Researcher: The target is a bacterial endonuclease: MFHVYILESLKDKSQYVGFTQNLDLRLNYHNNKKVKSTKSKTPWKIIYTEKFDTRIEARSKEKYLKSATGRKFRKNLFRNSGD

The starting nanobody, numbered sequentially along its chain, is: QVQLVETGGGLVQPGGSLRLSCTASGFTDDVYYLNWVRQAPGKGLEWLSSILFGGSNTLYADSVKGRFTISRDNAKNTLYLQMNSLQPDDTAVYFCAKSSVTVGRGNLDYWGQGTQVTVSS

A model of the two together, with the target as the first chain:
């Protein structure tokens, strides 16, 4: 079981996309500042998850979410700021 | 049907402690947060703390970091908030709330009725 996830920084609302087999362990890595690309903006919370049976499917979704088209999808998904 | 029920509120003197409980039932999500949120008289909602289901990851607002501790007992499906060094500014209705993360940003989808905490001499 593979999980594609999106994190949102509590510091500045920036986003990070990744995938993992263990969401809790990976989130703890991010929030314990063990991931170079995310450590400066801890803490992070999960705002999206999607499950996949295979690594290939998860990696494909991860790449999509990181693309220009995927950024548009994320904007639509999170368009409930109200302001 | 998701249900959240808070207990453990009451009157406490400044410097005192309370432990709030929230019993939860009816969850169908694989991944979600359980949250503590409060509303002081005449003020808006203030998020305090969150814990990720099935894990150890916890988050705290700066205003309560070091004084409040979120925890849970999976066997009892119970969320706790241990509150120490309470001050009059902590007087509020305290809510337990659930955020789903499988369909979006993890909005607070379900709320308990709240429990009153009053810190006064």
């Amino acid at each position: 079981m593979f999980h594609v996830y999106i994190l949102e920084s509590l510091k500045d609302k920036s986003q990070y996309v990744g995938f993992t087999q263990n969401l809790d362990l990976r989130l703890n890595y991010h929030n314990n500042k063990k991931v170079k690309s995310t450590k400066s903006k801890t803490p992070w919370k999960i705002i999206y998850t999607e499950k996949f049976d295979t690594r290939i499917e998860a990696r494909s979704k991860e790449k999509y979410l990181k693309s220009a088209t995927g950024r548009k999808f994320r904007k639509n998904l999170f368009r409930n700021s109200g302001d | 049907q998701v249900q959240l029920v808070e207990t453990g509120g009451g009157l406490v003197q400044p410097g005192g402690s309370l432990r709030l409980s929230c019993t939860a039932s009816g969850f169908t999500d694989d991944v979600y947060y359980l949250n503590w949120v409060r509303q002081a008289p005449g003020k808006g909602l203030e998020w305090l703390s969150s814990i990720l289901f099935g894990g150890s990851n916890t988050l705290y607002a700066d205003s309560v970091k070091g004084r409040f501790t979120i925890s849970r007992d999976n066997a009892k499906n119970t969320l706790y908030l241990q509150m120490n060094s309470l001050q009059p500014d902590d007087t509020a209705v305290y809510f337990c709330a659930k955020s789903s993360v499988t369909v979006g940003r993890g909005n607070l989808d379900y709320w308990g009725q709240g429990t009153q905490v009053t810190v006064s001499s």

Modeller: Every structure and effect here comes from a model that predicts the complex and rates its interface, so none is measured.

Researcher: What happens if the binder takes Ser56 to Arg and Asn57 to Thr in CDR2, plus Leu108 to Tyr in CDR3?

Modeller: Predicted affinity falls sharply. Ser56 and Asn57 both hydrogen-bond to the target's helical Asn28, and Asn57 also meets target Asp24 and Leu27, while Leu108 has no steady partner. The variant cannot be placed reliably. Disturbing the helix contacts is a plausible cause, but no replacement is isolated.

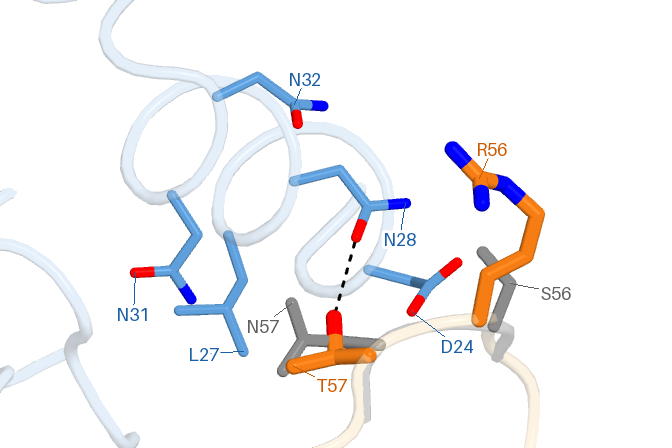
Asn57 to Thr and Ser56 to Arg near target Asp24, Leu27 and Asn28, with old side chains gray, new ones orange and target residues blue. Throughout, dashed lines are the polar contacts of just the one model drawn; the text follows the consensus of the predictions, so the two can differ.

Researcher: And Gly104 to Ile in CDR3, again from the start?

Modeller: That ranks far lower. Gly104 only grazes target Leu77, yet isoleucine leaves no dependable binding mode. The loop may need glycine's small size or backbone freedom.

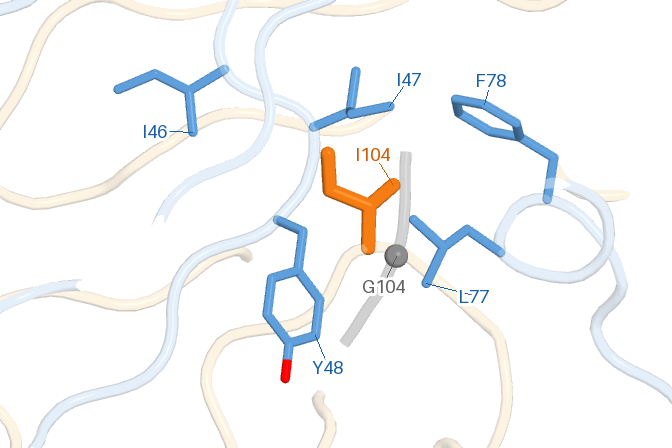
Gly104 to Ile near target Ile47, Tyr48, Leu77 and Phe78.

Researcher: What about Val31 to Tyr in CDR1 with Asn107 to Gly in CDR3?

Modeller: Predicted affinity is about the same, so the start remains the incumbent. Tyrosine keeps valine's contact with target Leu23 and also reaches His3, while position 107 has no steady contact either way. Losses elsewhere may offset the gain: Asn57's backbone bond to target Asp24, and Val101's packing against target Ile47.

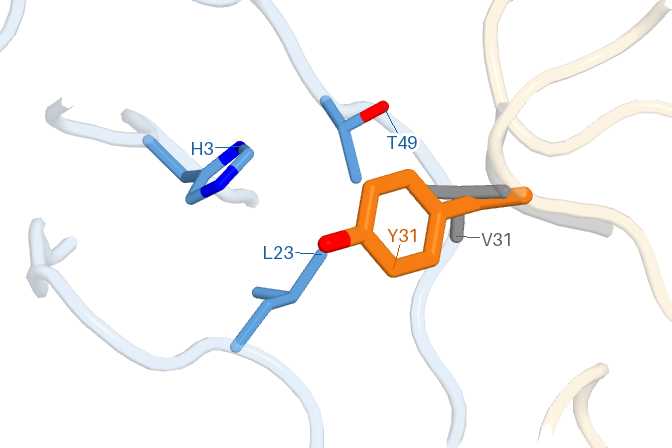
Val31 to Tyr beside target His3, Leu23 and Thr49.

Researcher: How does Ser56 to Pro fare?

Modeller: Predicted binding is weaker, and the model settles on no clear arrangement. Proline lacks the hydroxyl that can bond to target Asn28, and its ring may also distort the backbone next to binder Asn57.

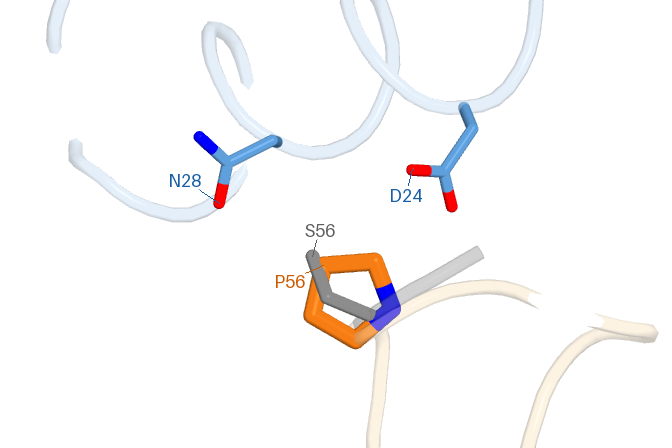
Ser56 to Pro beside target Asp24 and Asn28.

Researcher: Suppose each CDR changes: Asp30 to Phe, Gly55 to Asn and Thr102 to Tyr.

Modeller: By the model, that variant is much less likely to bind. Asp30 forms a salt bridge with target Lys51, which phenylalanine cannot do. Gly55 has no steady partner, and Thr102 just brushes target Thr49. With the new complex uncertain, lost charge and added bulk are both possible causes.

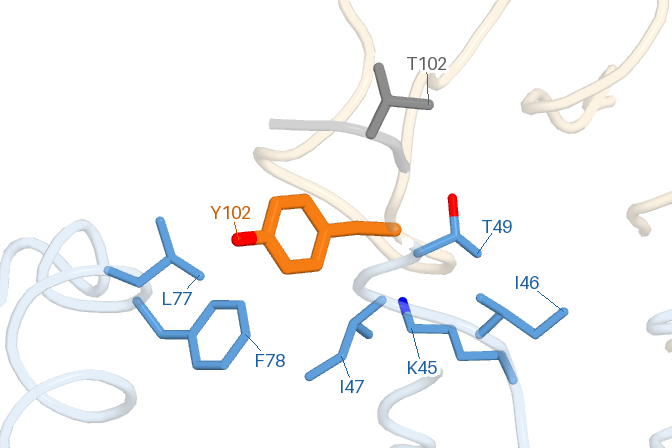
Thr102 to Tyr, laid onto the earlier design's pose, near target Ile47, Thr49 and Phe78.

Researcher: What if Val31 to Tyr comes with Leu52 to Phe in CDR2?

Modeller: The ranking hardly moves, and the incumbent stays, but the nanobody docks differently. Originally Val31 rests on target Leu23, and Leu52 on target Asp24 and Ile46. Now Tyr31 lies against target Ser60, Lys61 and Tyr64, hydrogen-bonding to Lys61, while binder Phe52 meets the target's own Phe52 and Glu57. The tie therefore says little about fit at the original site.

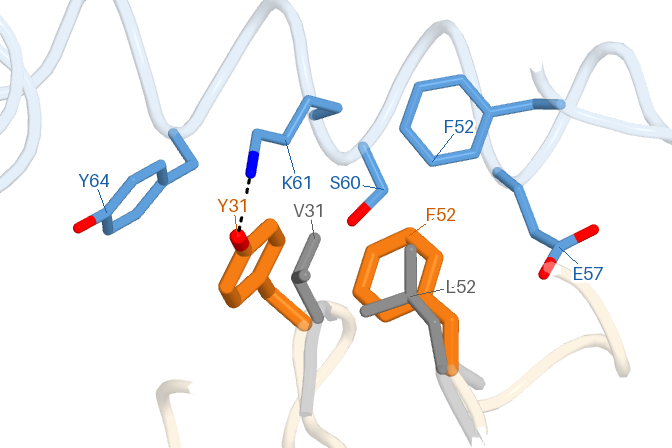
Val31 to Tyr and Leu52 to Phe, with the old binder laid onto the new pose, near target Phe52, Glu57, Lys61 and Tyr64.

Researcher: And Leu52 to Phe alone?

Modeller: It is expected to reduce affinity greatly, and no convincing complex emerges. The space beside target Asp24 and Ile46 probably suits leucine's shape better than a rigid aromatic ring.

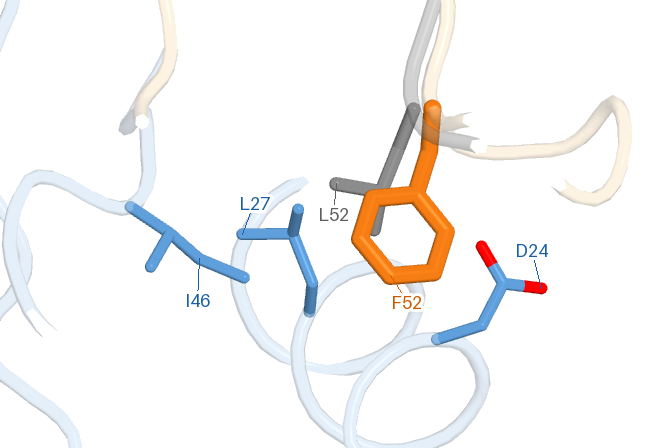
Leu52 to Phe, laid onto the earlier design's pose, near target Asp24, Leu27 and Ile46.

Researcher: What does Asn57 to Thr do alongside Asn107 to Gly?

Modeller: Predicted affinity falls, and the placement becomes uncertain. Threonine is shorter and lacks the amide, so it may not reproduce Asn57's fit against target Asp24, Leu27 and Asn28. It is the likelier cause, since Asn107 makes no steady contact, though the pair doesn't prove that.

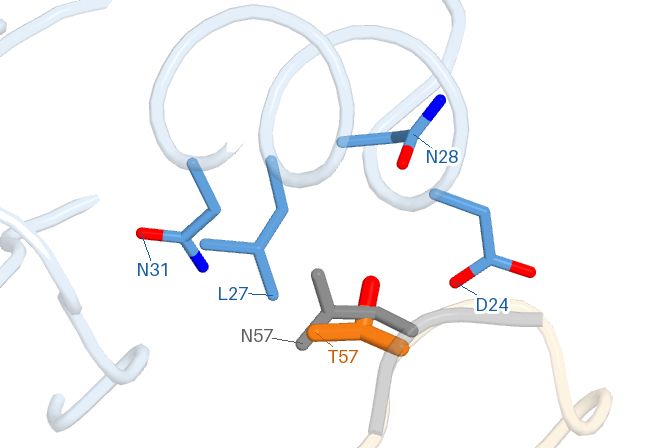
Asn57 to Thr near target Asp24, Leu27, Asn28 and Asn31.

Researcher: How about Gly55 to Lys and Ser56 to His, with Arg105 to Trp in CDR3?

Modeller: This variant ranks far below the incumbent. Of the old residues, Ser56 bonds to target Asn28, Arg105 skims target Asn80 and Gly55 holds nothing steadily. Larger side chains might crowd the loops, but there is no trustworthy structure to show the cause.

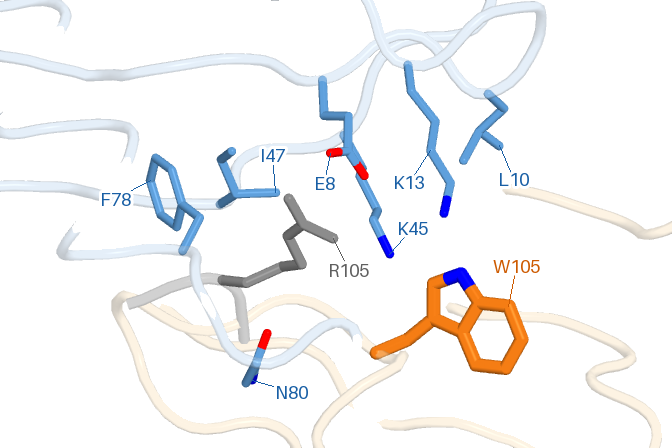
Arg105 to Trp, laid onto the earlier design's pose, near target Glu8, Ile47, Phe78 and Asn80.

Researcher: What comes of Ser99 to Gln and Val103 to Gly, both in CDR3?

Modeller: Predicted affinity rises, making this the incumbent. Ser99 has no steady partner, whereas the longer glutamine hydrogen-bonds to target Lys45. Val103 only grazes target Leu77, but Gly103 bonds backbone to backbone with Thr49 on a target strand, perhaps because glycine lets the loop lie closer. Either replacement could be responsible. Meanwhile, Asn57 gains a bond to target Asp24, and Ser56 loses its bond to target Asn28, which thus seems dispensable.

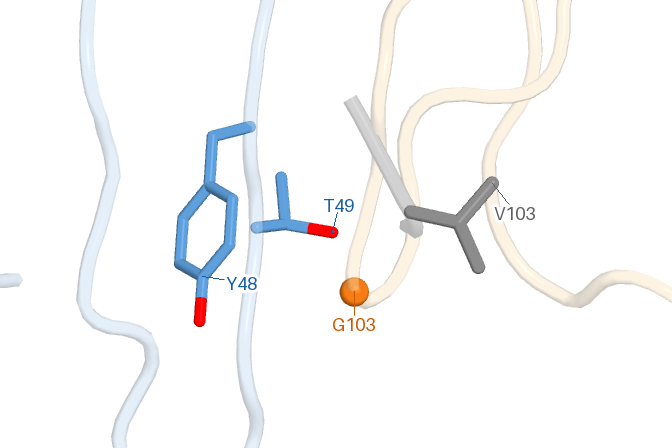
Val103 to Gly beside target Tyr48 and Thr49.

Researcher: Building on that, what about Phe53 to Ser in CDR2?

Modeller: Predicted binding is stronger, and Ser53 is carried forward. Neither side chain steadily touches the target, and Asn57's added bond to target Asp24 disappears, so the contacts don't explain the gain.

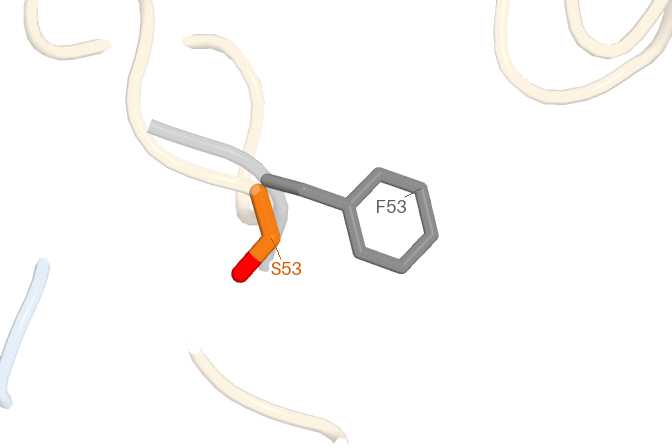
Phe53 to Ser, with no target residue close enough to draw.

Researcher: And Leu52 to Phe together with Asn57 to Trp?

Modeller: Predicted affinity drops steeply. Leu52 rests on target Ile46, while Asn57 lies against target Leu27 and bonds to the backbone of Asp24 and Asn28. Two large rings may not fit so near the helix, and the model finds no reliable docking.

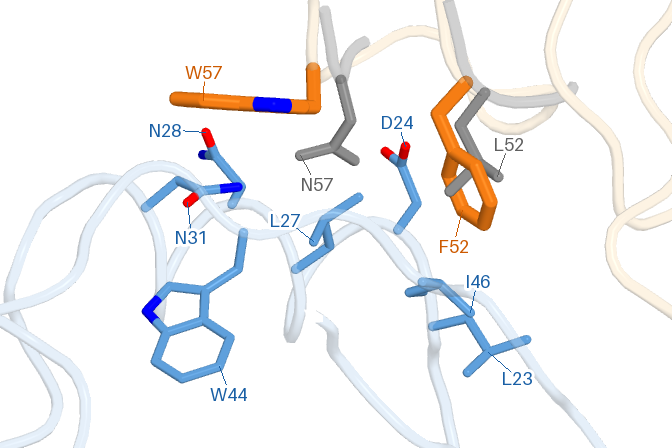
Asn57 to Trp and Leu52 to Phe near target Asp24, Leu27, Asn28 and Ile46.

Researcher: What follows from Ser56 to Pro, Gln99 to Arg and Gly103 to Pro?

Modeller: Binding becomes far less likely, by the model, with no well-defined complex. In this incumbent, Ser56 and Gln99 only brush target Asp24 and Lys45, respectively, while Gly103 pairs with the backbone of target Thr49. Proline stiffens a loop and has no backbone NH to donate, and arginine could repel Lys45. Any of these might contribute.

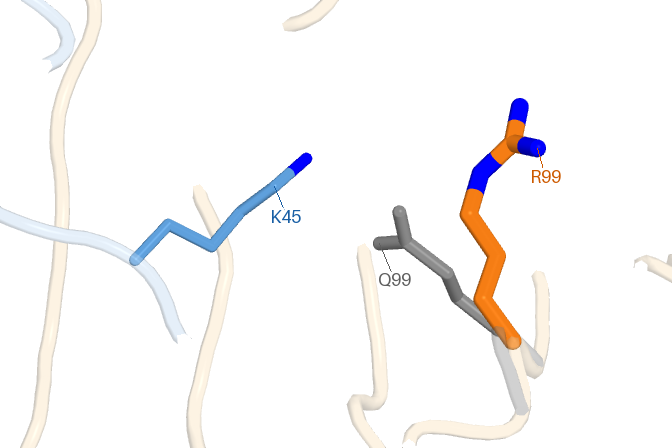
Gln99 to Arg, laid onto the earlier design's pose, near target Lys45.

Researcher: How does Leu52 to Thr compare?

Modeller: It ranks much lower, and its position on the target is unresolved. A short, polar side chain probably cannot replace leucine's hydrophobic contact with target Ile46.

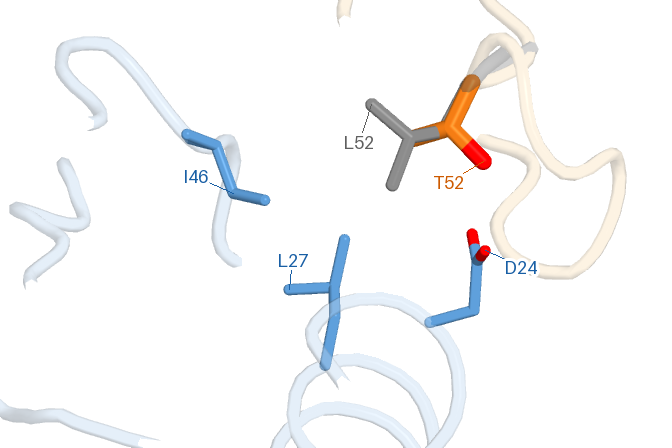
Leu52 to Thr, laid onto the earlier design's pose, near target Asp24, Leu27 and Ile46.

Researcher: What about Leu52 to Met, with Val101 to Met and Thr102 to Asn in CDR3?

Modeller: Together they are expected to reduce affinity. Met52 extends beyond target Ile46 to Leu23, Asp24 and Leu27. Met101 keeps valine's packing on target Ile46 and Ile47, but its bond to Thr49 is no longer between backbones, and Asn102 loses threonine's slight touch there. Backbone pairing with Thr49 also slips from binder Gly103 to Gly104, as Arg105 reaches target Leu77 and Phe78. The shifted loop may cost more than the added contacts return.

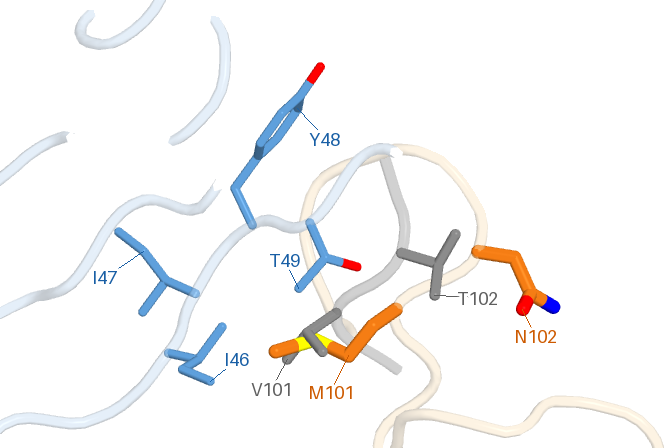
Val101 to Met and Thr102 to Asn along target Ile46, Ile47, Tyr48 and Thr49.

Researcher: Suppose Val31 to Tyr joins Gly106 to Arg and Leu108 to Tyr, the latter two in CDR3.

Modeller: That ranks higher and becomes the incumbent. Tyr31 keeps the packing on target Leu23, bonds to its backbone and reaches target His3. Where Gly106 has no steady contact, arginine forms a salt bridge with target Glu8 and lies against Ile47, Phe78 and Ser81. Position 108 stays unengaged, and Val101 gains packing on target Thr49. Since earlier Tyr31 variants only tie, Arg106 is a plausible contributor, but nothing isolates it.

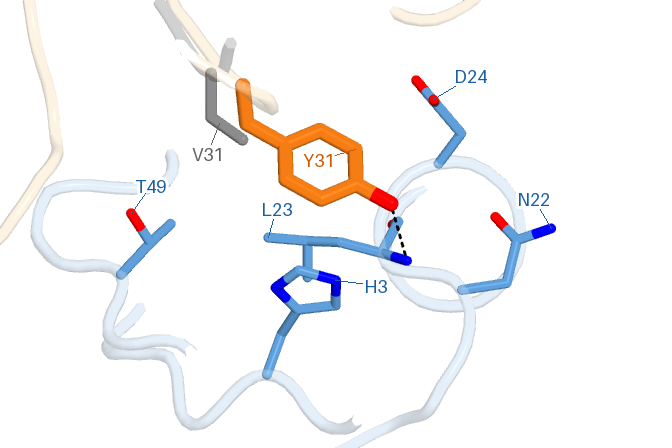
Val31 to Tyr near target His3, Leu23 and Thr49.

Researcher: What does Leu52 to Ile do?

Modeller: Predicted binding weakens. Isoleucine touches target Leu27 instead of Asp24 and Ile46. Binder Asn57 trades its bonds to the backbone of target Asp24 and Asn28 for contact with target Asn31, and Val101 loses a bond to target Thr49. Merely moving the side chain's branch seems enough to unsettle the interface.

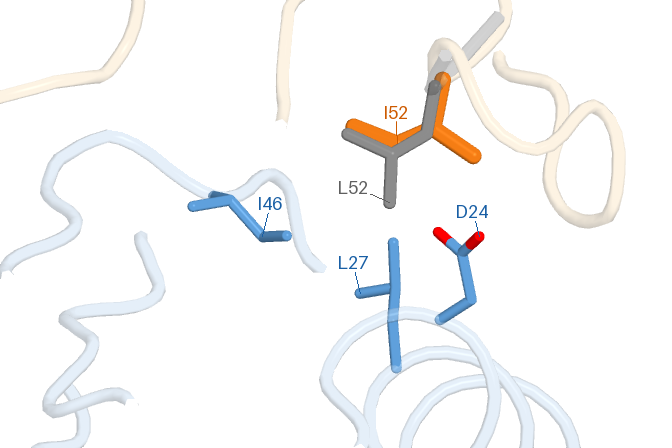
Leu52 to Ile beside target Asp24, Leu27 and Ile46.

Researcher: And Tyr31 to Leu with Ser56 to Arg?

Modeller: Predicted affinity falls. Leu31 meets target Thr49, giving up tyrosine's hold on target His3 and Leu23. Where serine only skims target Asp24, Arg56 forms a salt bridge and packs against both it and Asn28. Asn57 also gains a bond to Asp24, but Leu52 loses contact there, and Val101 loses packing and a bond at target Thr49. The salt bridge apparently cannot offset these losses.

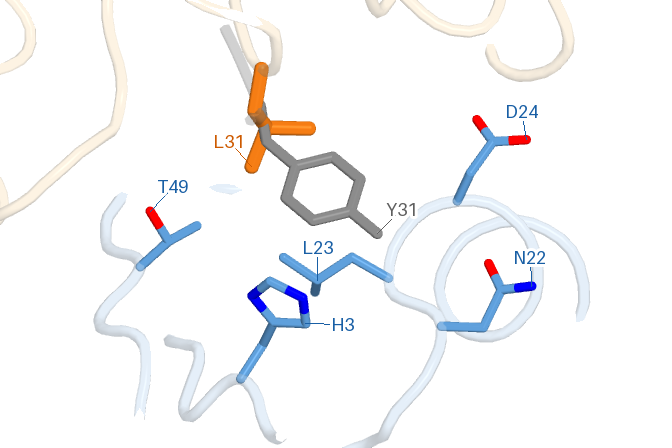
Tyr31 to Leu near target His3, Leu23 and Thr49.

Researcher: Which design ranks highest overall?

Modeller: The one carrying Val31 to Tyr, Phe53 to Ser, Ser99 to Gln, Val103 to Gly, Gly106 to Arg and Leu108 to Tyr. It ranks far above the start, with a confidently predicted interface.

Its sequence is: QVQLVETGGGLVQPGGSLRLSCTASGFTDDYYYLNWVRQAPGKGLEWLSSILSGGSNTLYADSVKGRFTISRDNAKNTLYLQMNSLQPDDTAVYFCAKQSVTGGRRNYDYWGQGTQVTVSS

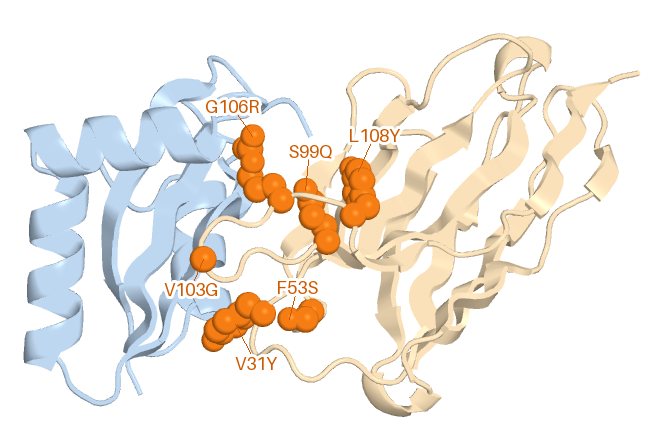
The final complex, with the target pale blue, the binder pale orange and side chains that differ from the start as orange spheres.

Researcher: So what does this target want from a binder?

Modeller: The predictions favor a CDR3 that pairs with the backbone of target Thr49 through compact, hydrophobic Val101 and flexible Gly103, with glycine kept at 104. On either side, polar Gln99 reaches target Lys45 and positive Arg106 meets target Glu8, though both come from combined replacements.

In CDR1, they favor acidic Asp30 opposite target Lys51, Tyr31 against target His3 and Leu23, and the unvaried Tyr33 on target Lys45 and Ile46. In CDR2, they favor leucine at 52 against target Ile46, asparagine's small amide at 57 along the helix and, for unclear reasons, serine at 53. Leu59, also unvaried, covers target Leu10, Pro43 and Lys45.

The predictions argue against reshaping Leu52 or Asn57, putting proline at 56 or bulk at 104, and adding contacts at the expense of the existing bonds to target Thr49.